# Side-chain swaps in a nanobody modelled against glutaredoxin 3

The target was glutaredoxin 3 from a Planctomycetota bacterium: MTTKPKVTVYRTAYCPFCIQAVRFLRELGVEFEEVSLDDHPDRRAFTSSILPGHTTVPLVVVGDRPLGGLDDLHALHRRGALLSALSG

The starting binder was a 120-residue nanobody (VHH): QVQLVESGGGLVQAGGSLRLSCAASGSSVSNYVLGWYRQAPGKQREVVATSDMFGYIIYADSVKGRFTISRDNDKNTVDLQMNNLKPEDTADYYCRATYFTYSGDETSYWGQGTQVTVSS

Modelled complex:
């Protein structure tokens, strides 16, 4: 299998944790798409429909698998599991 | 609770400069996103500049290169230096302090505003 899953970061423009998450993924060389929720009428409902109990941004999703927010990325990184999680 | 008081507004000729200051009290602003917003008559309130607690600064395209936001956590202030002012910069200017949690909840506090009028 040579197809990499799409990595998506749901965010708002001025969220400091979103900015940190995007910088972190860029520094790791990860390809990803950013999707703005600034104009979304109900961000809490939107993110929780993807990851139950997650009502906030950032929300990072790999293919169909939600990983969570900035704290979840940091936790995976500390365990040495982040790049594996982003691949699949 | 955070209380915000803006100062420094006034009447200035086009091409001139003003410095707005926002003094915060009640809590330290070191963990807040600080920002300046403005509202011209008949328009929606818009972001001018923000300075987050990680050192990132964002400017509206219309003010890039002319305005500079600076925060001073020791003085509990955030200032906006406005250079090369244009008539379209005429507005009420508001200071905002926003606290974000890792869970994504946000709480904002607003100042009462200070009027800037730029004449031709």
């Amino acid at each position: 299998m040579t197809t990499k899953p799409k990595v998506t970061v749901y965010r708002t423009a001025y969220c400091p944790f979103c900015i940190q998450a995007v910088r972190f993924l860029r520094e790791l060389g990860v390809e990803f798409e950013e999707v703005s929720l600034d104009d979304h009428p109900d961000r809490r409902a939107f993110t929780s429909s993807i990851l139950p109990g997650h009502t906030t941004v950032p929300l990072v999703v790999v293919g169909d698998r939600p990983l969570g927010g900035l704290d979840d990325l940091h936790a995976l990184h500390r365990r040495g599991a982040l790049l594996s999680a982003l691949s699949g | 609770q955070v209380q915000l008081v803006e100062s420094g507004g006034g009447l200035v000729q086009a091409g001139g400069s003003l410095r707005l200051s926002c003094a915060a009290s009640g809590s330290s602003v070191s963990n807040y996103v600080l920002g300046w917003y403005r509202q011209a008559p008949g328009k929606q309130r818009e972001v001018v500049a923000t300075s987050d607690m990680f050192g990132y600064i964002i400017y509206a395209d219309s003010v890039k290169g002319r305005f500079t936001i600076s925060r001073d956590n020791d003085k509990n202030t955030v200032d906006l230096q406005m250079n090369n002012l244009k008539p379209e910069d005429t507005a009420d200017y508001y200071c905002r302090a926003t606290y974000f949690t890792y869970s994504g909840d946000e709480t904002s506090y607003w100042g009462q505003g200070t009027q800037v009028t730029v004449s031709s």

The site on the target comprised Pro16, Phe17, Ile19, Gln20, Arg23, Arg43 and Arg44 in helices, with Thr12, Ala13, Tyr14, Cys15, Thr55 and Thr56 in loops. It thus offered both hydrophobic surface and positive charge. Numbering runs sequentially along each chain, without an antibody numbering scheme.

All structures and binding outcomes here were computed, not measured. Each variant was built on, and compared with, the best design so far, called the incumbent. The first incumbent was the starting nanobody, which could not be placed on the target with confidence.

## M53F

Binding-wise, the M53F variant was predicted to be impaired. The swap replaced a flexible methionine in the binder's CDR2 with a rigid aromatic ring. Neither version had a reliable pose, so no contact could explain the decline, and Met53 stayed.

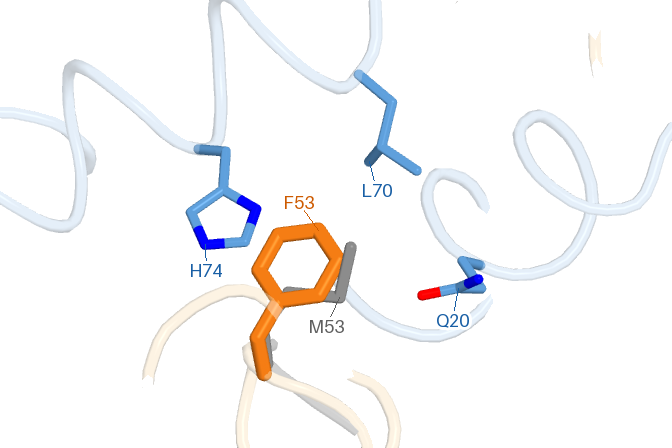
M53F near target Gln20, Leu70 and His74, with the old binder laid onto the new pose, the old side chain gray, the new one orange and target residues blue. Each close-up shows one of several predicted models, with close polar atoms joined by dashes; only those that persist from model to model count as bonds in the text.

## D105R

For D105R, the model indicated impaired binding to the target. This swap reversed a charge in CDR3, but the binder's placement remained uncertain, leaving the cause unknown. Asp105 was retained.

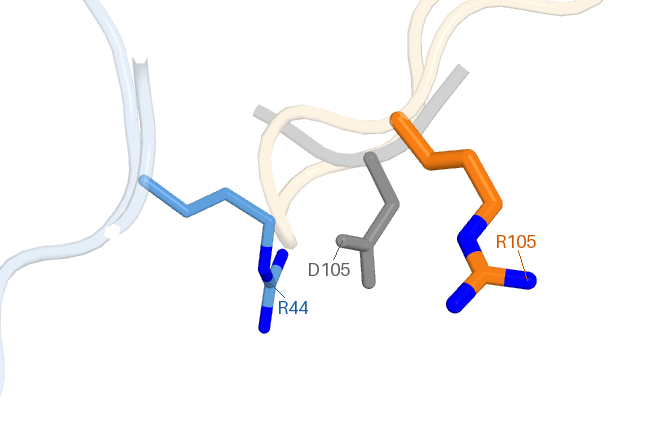
D105R shown with target Arg44.

## Y56D

Once Y56D was introduced, the nanobody became a tighter predicted binder. A credible pose emerged, in which Asp56 of CDR2 lay against target Ile19, hydrogen-bonded to Gln20 and formed a salt bridge with Arg23. A carboxylate complements an amide donor and a positive guanidinium group, so it plausibly anchored the loop to this helix as tyrosine could not. This variant became the incumbent.

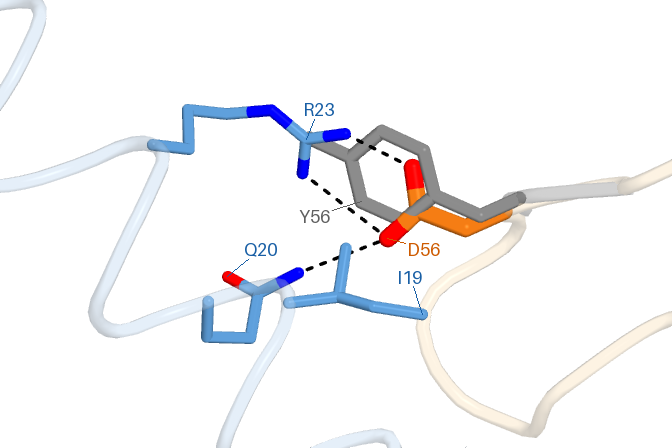
Y56D with target Ile19, Gln20 and Arg23.

## I58E

With I58E present, the binder's modelled hold on the target loosened sharply. Ile58 in CDR2 had rested against target Tyr14, whereas the glutamate variant had no dependable pose. A charged group was probably a poor substitute for hydrocarbon against that ring, and the swap was dropped.

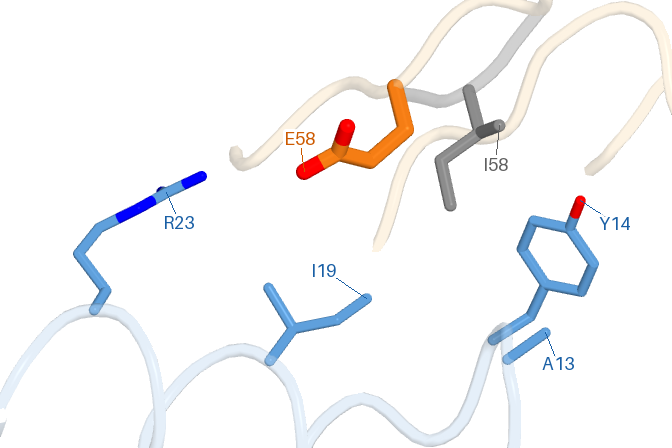
I58E with target Ala13, Tyr14, Ile19 and Arg23.

## F54L

In binding terms, the F54L variant was predicted to be severely impaired. Phe54 of CDR2 had nestled against target Pro16, Phe17 and Gln20, and with leucine the binder could no longer be positioned reliably. Leucine is also hydrophobic, which suggested that the size or flat face of the ring mattered. Phe54 stayed.

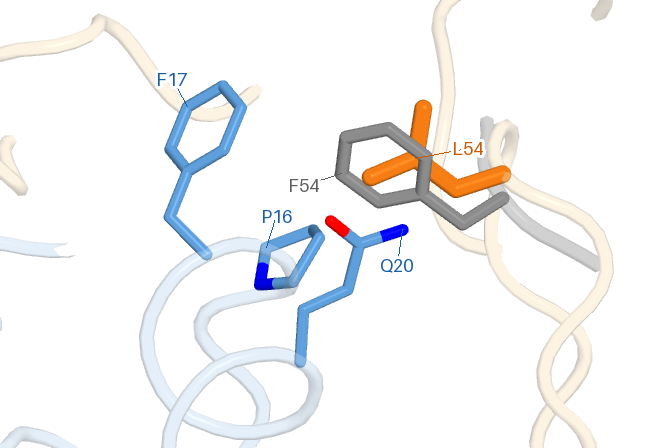
F54L with target Pro16, Phe17 and Gln20.

## D56T+F100I+S103N

The model gave D56T+F100I+S103N greatly impaired binding, and no trustworthy pose. In the incumbent, Asp56 had engaged target Ile19, Gln20 and Arg23. In CDR3, Phe100 had covered target Cys15 and Pro16, while Ser103 had made backbone hydrogen bonds to Arg44 and Thr55. Losing the charge or the ring could have been costly, but the swaps came together and none could be singled out. All were discarded.

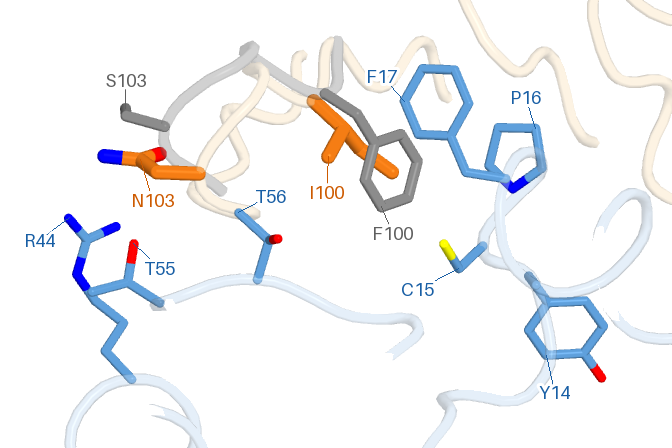
F100I and S103N, with the variant laid onto the earlier design's pose, near target Tyr14, Cys15, Pro16, Phe17, Arg44, Thr55 and Thr56.

## G104L

After G104L, the nanobody was predicted to bind neither more tightly nor more weakly. Gly104 in CDR3 had only grazed target Thr55 and Thr56. Leucine packed against Thr56, and the binder's Tyr102 gained a backbone hydrogen bond to that same threonine. There was apparently room for bulk, but the added contacts brought no clear benefit, so glycine remained.

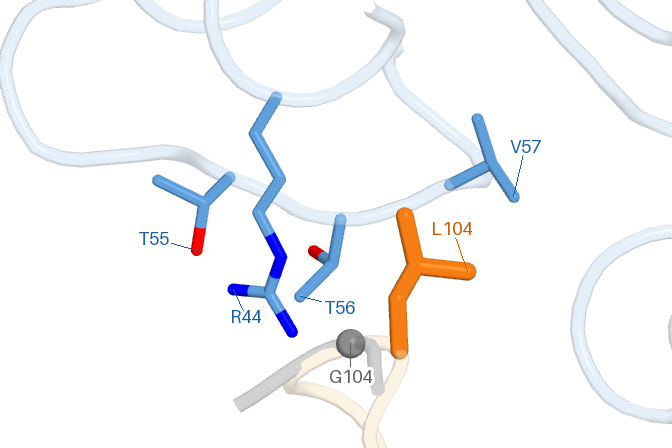
G104L with target Arg44, Thr55, Thr56 and Val57.

## S103T

With S103T in place, the binder's computed grip held about steady. The backbone hydrogen bonds from Ser103 to target Arg44 and Thr55 gave way to faint contact with those residues and Thr56. Threonine's branch may have shifted the loop, but the bonds seemed dispensable in this setting. The incumbent stood.

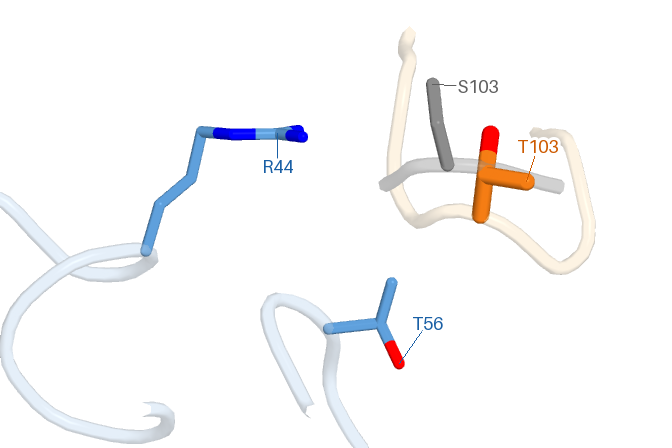
S103T with target Arg44 and Thr56.

## S103G

Predicted binding of the S103G variant was essentially unchanged. Glycine also gave up the backbone hydrogen bonds and merely brushed target Thr55 and Thr56. Meanwhile, the binder's Tyr102 came to lie against target Asp71 and hydrogen-bond to it, perhaps because the loop was more flexible. The rearrangement offered no net gain, and Ser103 was kept.

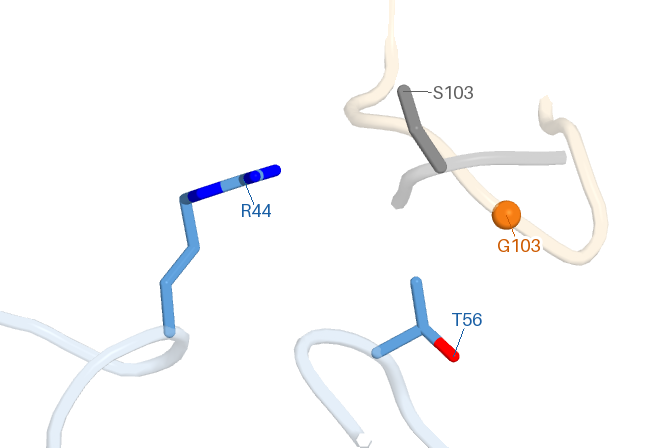
S103G with target Arg44 and Thr56.

## D105S

For D105S, the model returned practically unaltered binding. The binder's Asp105 had formed a salt bridge with target Arg44, while serine made no lasting contact. The bridge evidently contributed little, as can happen when water solvates both charges nearly as well as they satisfy each other. The swap was not adopted.

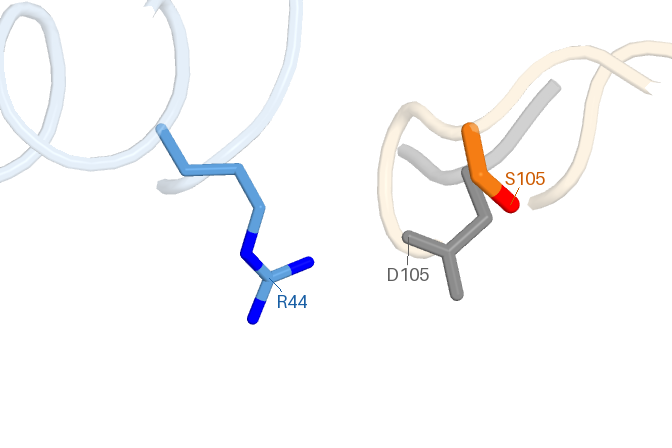
D105S with target Arg44.

## F54I

Once F54I was made, the nanobody became a far weaker predicted binder. Phe54 had fitted against target Pro16, Phe17 and Gln20, but isoleucine, like leucine, left no convincing pose. This strengthened the inference that the patch favored an aromatic face over a smaller, branched side chain. Phenylalanine was retained.

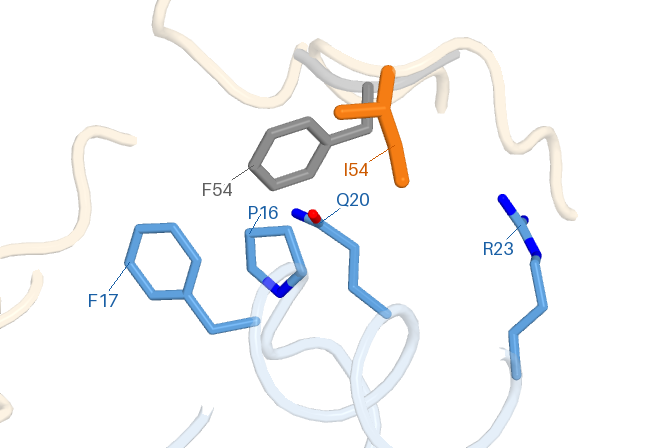
F54I with target Pro16, Phe17, Gln20 and Arg23.

## F100Y+S103D+D105R

With F100Y+S103D+D105R present, the binder's modelled hold tightened. Tyr100 covered target Cys15 and Pro16 as phenylalanine had, and Asp103 preserved the backbone hydrogen bonds to Arg44 and Thr55. Arg105 gave up the salt bridge and made only glancing contact with target Arg44.

These contacts did not explain the gain, and no single swap could take the credit. D105R alone had been unfavorable in the starting design, but both the sequence and the pose now differed. All three swaps entered the new incumbent.

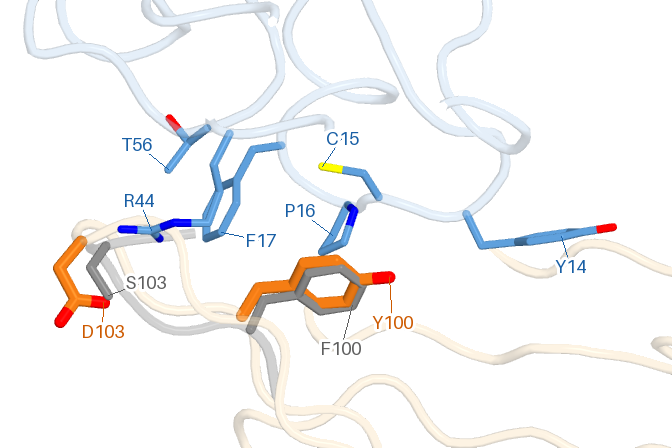
F100Y and S103D with target Tyr14, Cys15, Pro16, Phe17, Arg44 and Thr56.

## Y102S

Binding-wise, the Y102S variant was computed to be improved. Tyrosine and serine alike only skimmed target Thr56, so direct contacts offered no explanation. Removing a bulky, little-used ring may have helped CDR3 settle. Ser102 was carried forward.

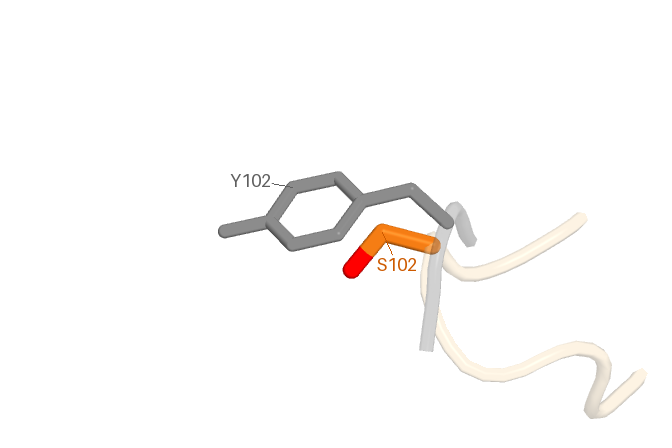
Y102S, with no target residue close enough to be drawn.

## Y100I

The model's result for Y100I was impaired binding. Tyr100 had lain on target Cys15 and Pro16, whereas isoleucine met Pro16 and Phe17, and the binder's Met53 also reached Phe17. Further along CDR3, Asp103 lost its backbone hydrogen bonds to target Arg44 and Thr55, and the charge of Arg105 no longer sat close to Arg44. The ring therefore seemed both to cover the cysteine and to help position the loop. Tyr100 stayed.

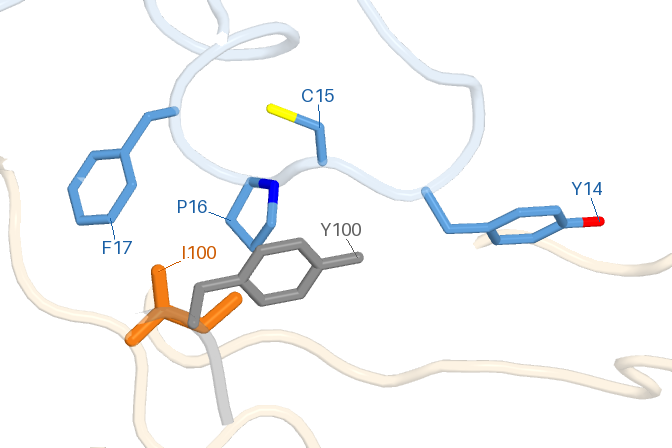
Y100I with target Tyr14, Cys15, Pro16 and Phe17.

## T50M+F54W+Y100W

After T50M+F54W+Y100W, the nanobody was a much weaker binder in the model, without a secure pose. Thr50 of CDR2 had touched target Tyr14, Phe54 had fitted against Pro16, Phe17 and Gln20, and Tyr100 had covered Cys15 and Pro16. Every swap added bulk around the same short stretch of target, so crowding was a reasonable guess, though no individual culprit could be identified. None was kept.

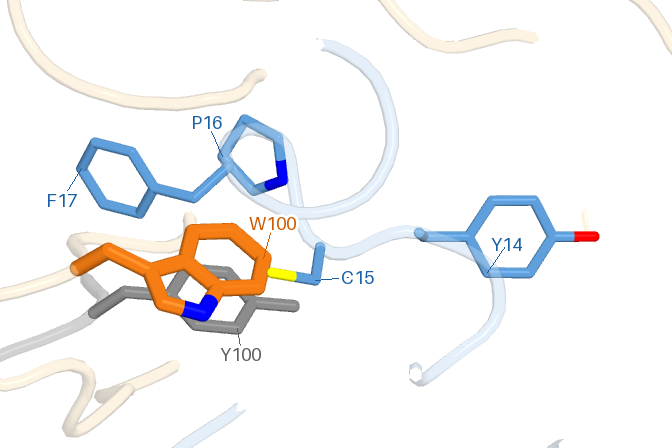
Y100W with target Tyr14, Cys15, Pro16 and Phe17.

## T101R

With T101R in place, the binder's predicted grip tightened. Neither threonine nor arginine at this CDR3 position made persistent contact with the target, so the contacts left the gain unexplained. An indirect effect on the loop's shape or charge balance was possible. The variant became the incumbent.

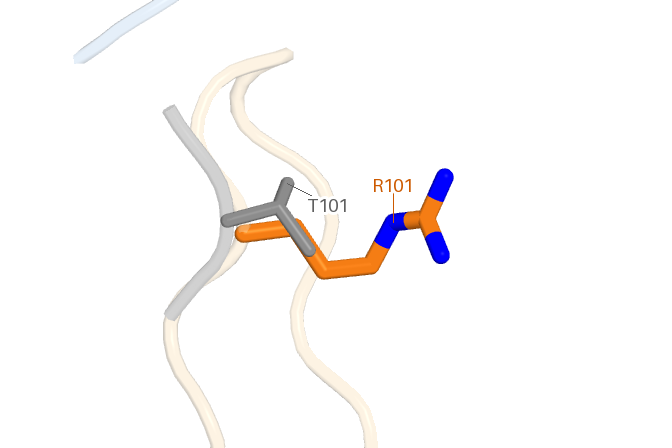
T101R, with no target residue near enough to be drawn.

## R105D

Modelled binding of the R105D variant was heavily impaired. The binder's Arg105 had packed against target Arg44 despite their like charges, and aspartate restored a salt bridge there. Simple charge pairing would have suggested the opposite outcome.

Arginines can stack through their flat guanidinium groups, and Asp105 might also have been uncomfortable in a loop now carrying Asp103 as well as Glu106. Both ideas were conjecture, but the mixed results at position 105 suggested that its preference depended on the surrounding design. Arg105 was retained.

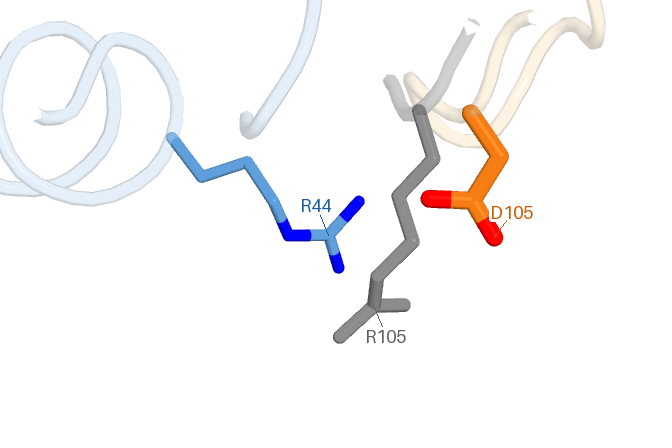
R105D with target Arg44.

## D56E

For D56E, the model showed roughly unaltered binding. The longer glutamate kept the packing against target Ile19 and the salt bridge with Arg23, but lost the hydrogen bond to Gln20. This suggested that the negative charge mattered more than the exact length or that hydrogen bond. Asp56 remained.

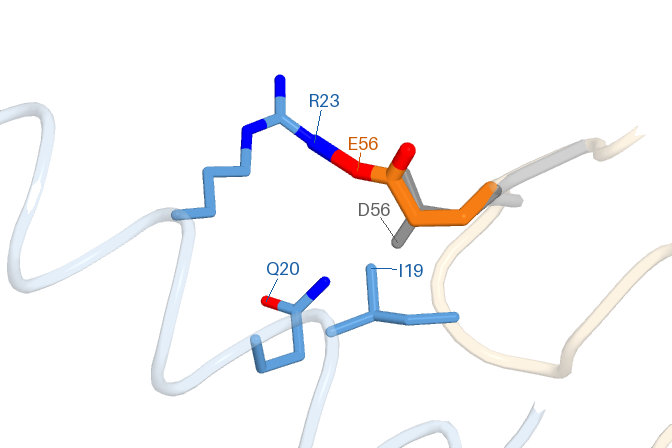
D56E with target Ile19, Gln20 and Arg23.

## V33D+I58V+G104P

Once V33D+I58V+G104P was introduced, the nanobody became a far weaker predicted binder and its placement became uncertain. Val33 of CDR1 had sat against target Pro16, Ile58 against Tyr14, and Gly104 had lightly touched Arg44, Thr55 and Thr56. The swaps put a charge at a hydrophobic contact, shortened a packing side chain and stiffened CDR3. Any of these could have hurt, and all were rejected.

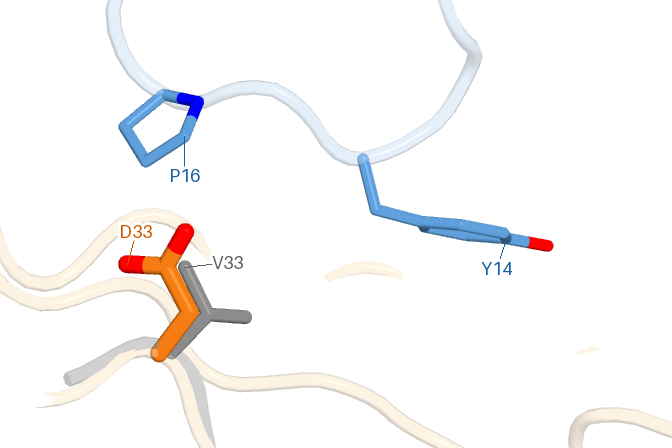
V33D near target Tyr14 and Pro16, with the variant laid onto the earlier design's pose.

## The resulting design

The best design carried Y56D+F100Y+T101R+Y102S+S103D+D105R: QVQLVESGGGLVQAGGSLRLSCAASGSSVSNYVLGWYRQAPGKQREVVATSDMFGDIIYADSVKGRFTISRDNDKNTVDLQMNNLKPEDTADYYCRATYYRSDGRETSYWGQGTQVTVSS

It was predicted to bind far better than the starting nanobody, although its modelled interface was only moderately confident.

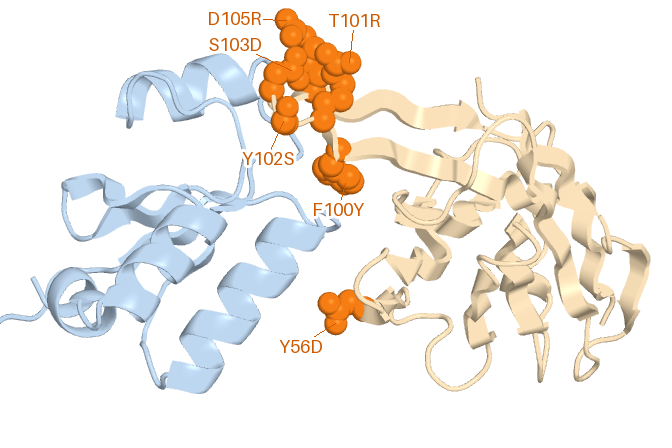
The whole final complex, with the target pale blue, the binder pale orange and the side chains that differ from the start shown as orange spheres.

## What the predictions favored at this site

The predictions favored close packing around target Tyr14 through Phe17. The binder's Val47, in the framework, joined Thr50 and Ile58 against Tyr14, while Val33, Asp52 and Met53 met Pro16. Aromatic rings appeared especially valuable: phenylalanine at binder position 54 against Pro16, Phe17 and Gln20, and tyrosine or phenylalanine at 100 over Cys15 and Pro16. Beside this patch, the models favored aspartate or glutamate at binder position 56, paired with target Arg23.

At the other end of the site, the binder's Asp103 made backbone hydrogen bonds to target Arg44 and Thr55, Arg105 lay against Arg44, and Glu106, which was never varied, formed a salt bridge with Arg43. Arginine at 101 and serine at 102 were preferred for reasons the contacts did not reveal.

The predictions argued against branched aliphatic side chains at binder positions 54 and 100, glutamate at 58, and enlarging positions 50, 54 and 100 together. They also cautioned against giving every target arginine an acidic partner: an acid facing Arg23 helped, but aspartate at binder position 105, facing Arg44, was strongly disfavored in the final loop.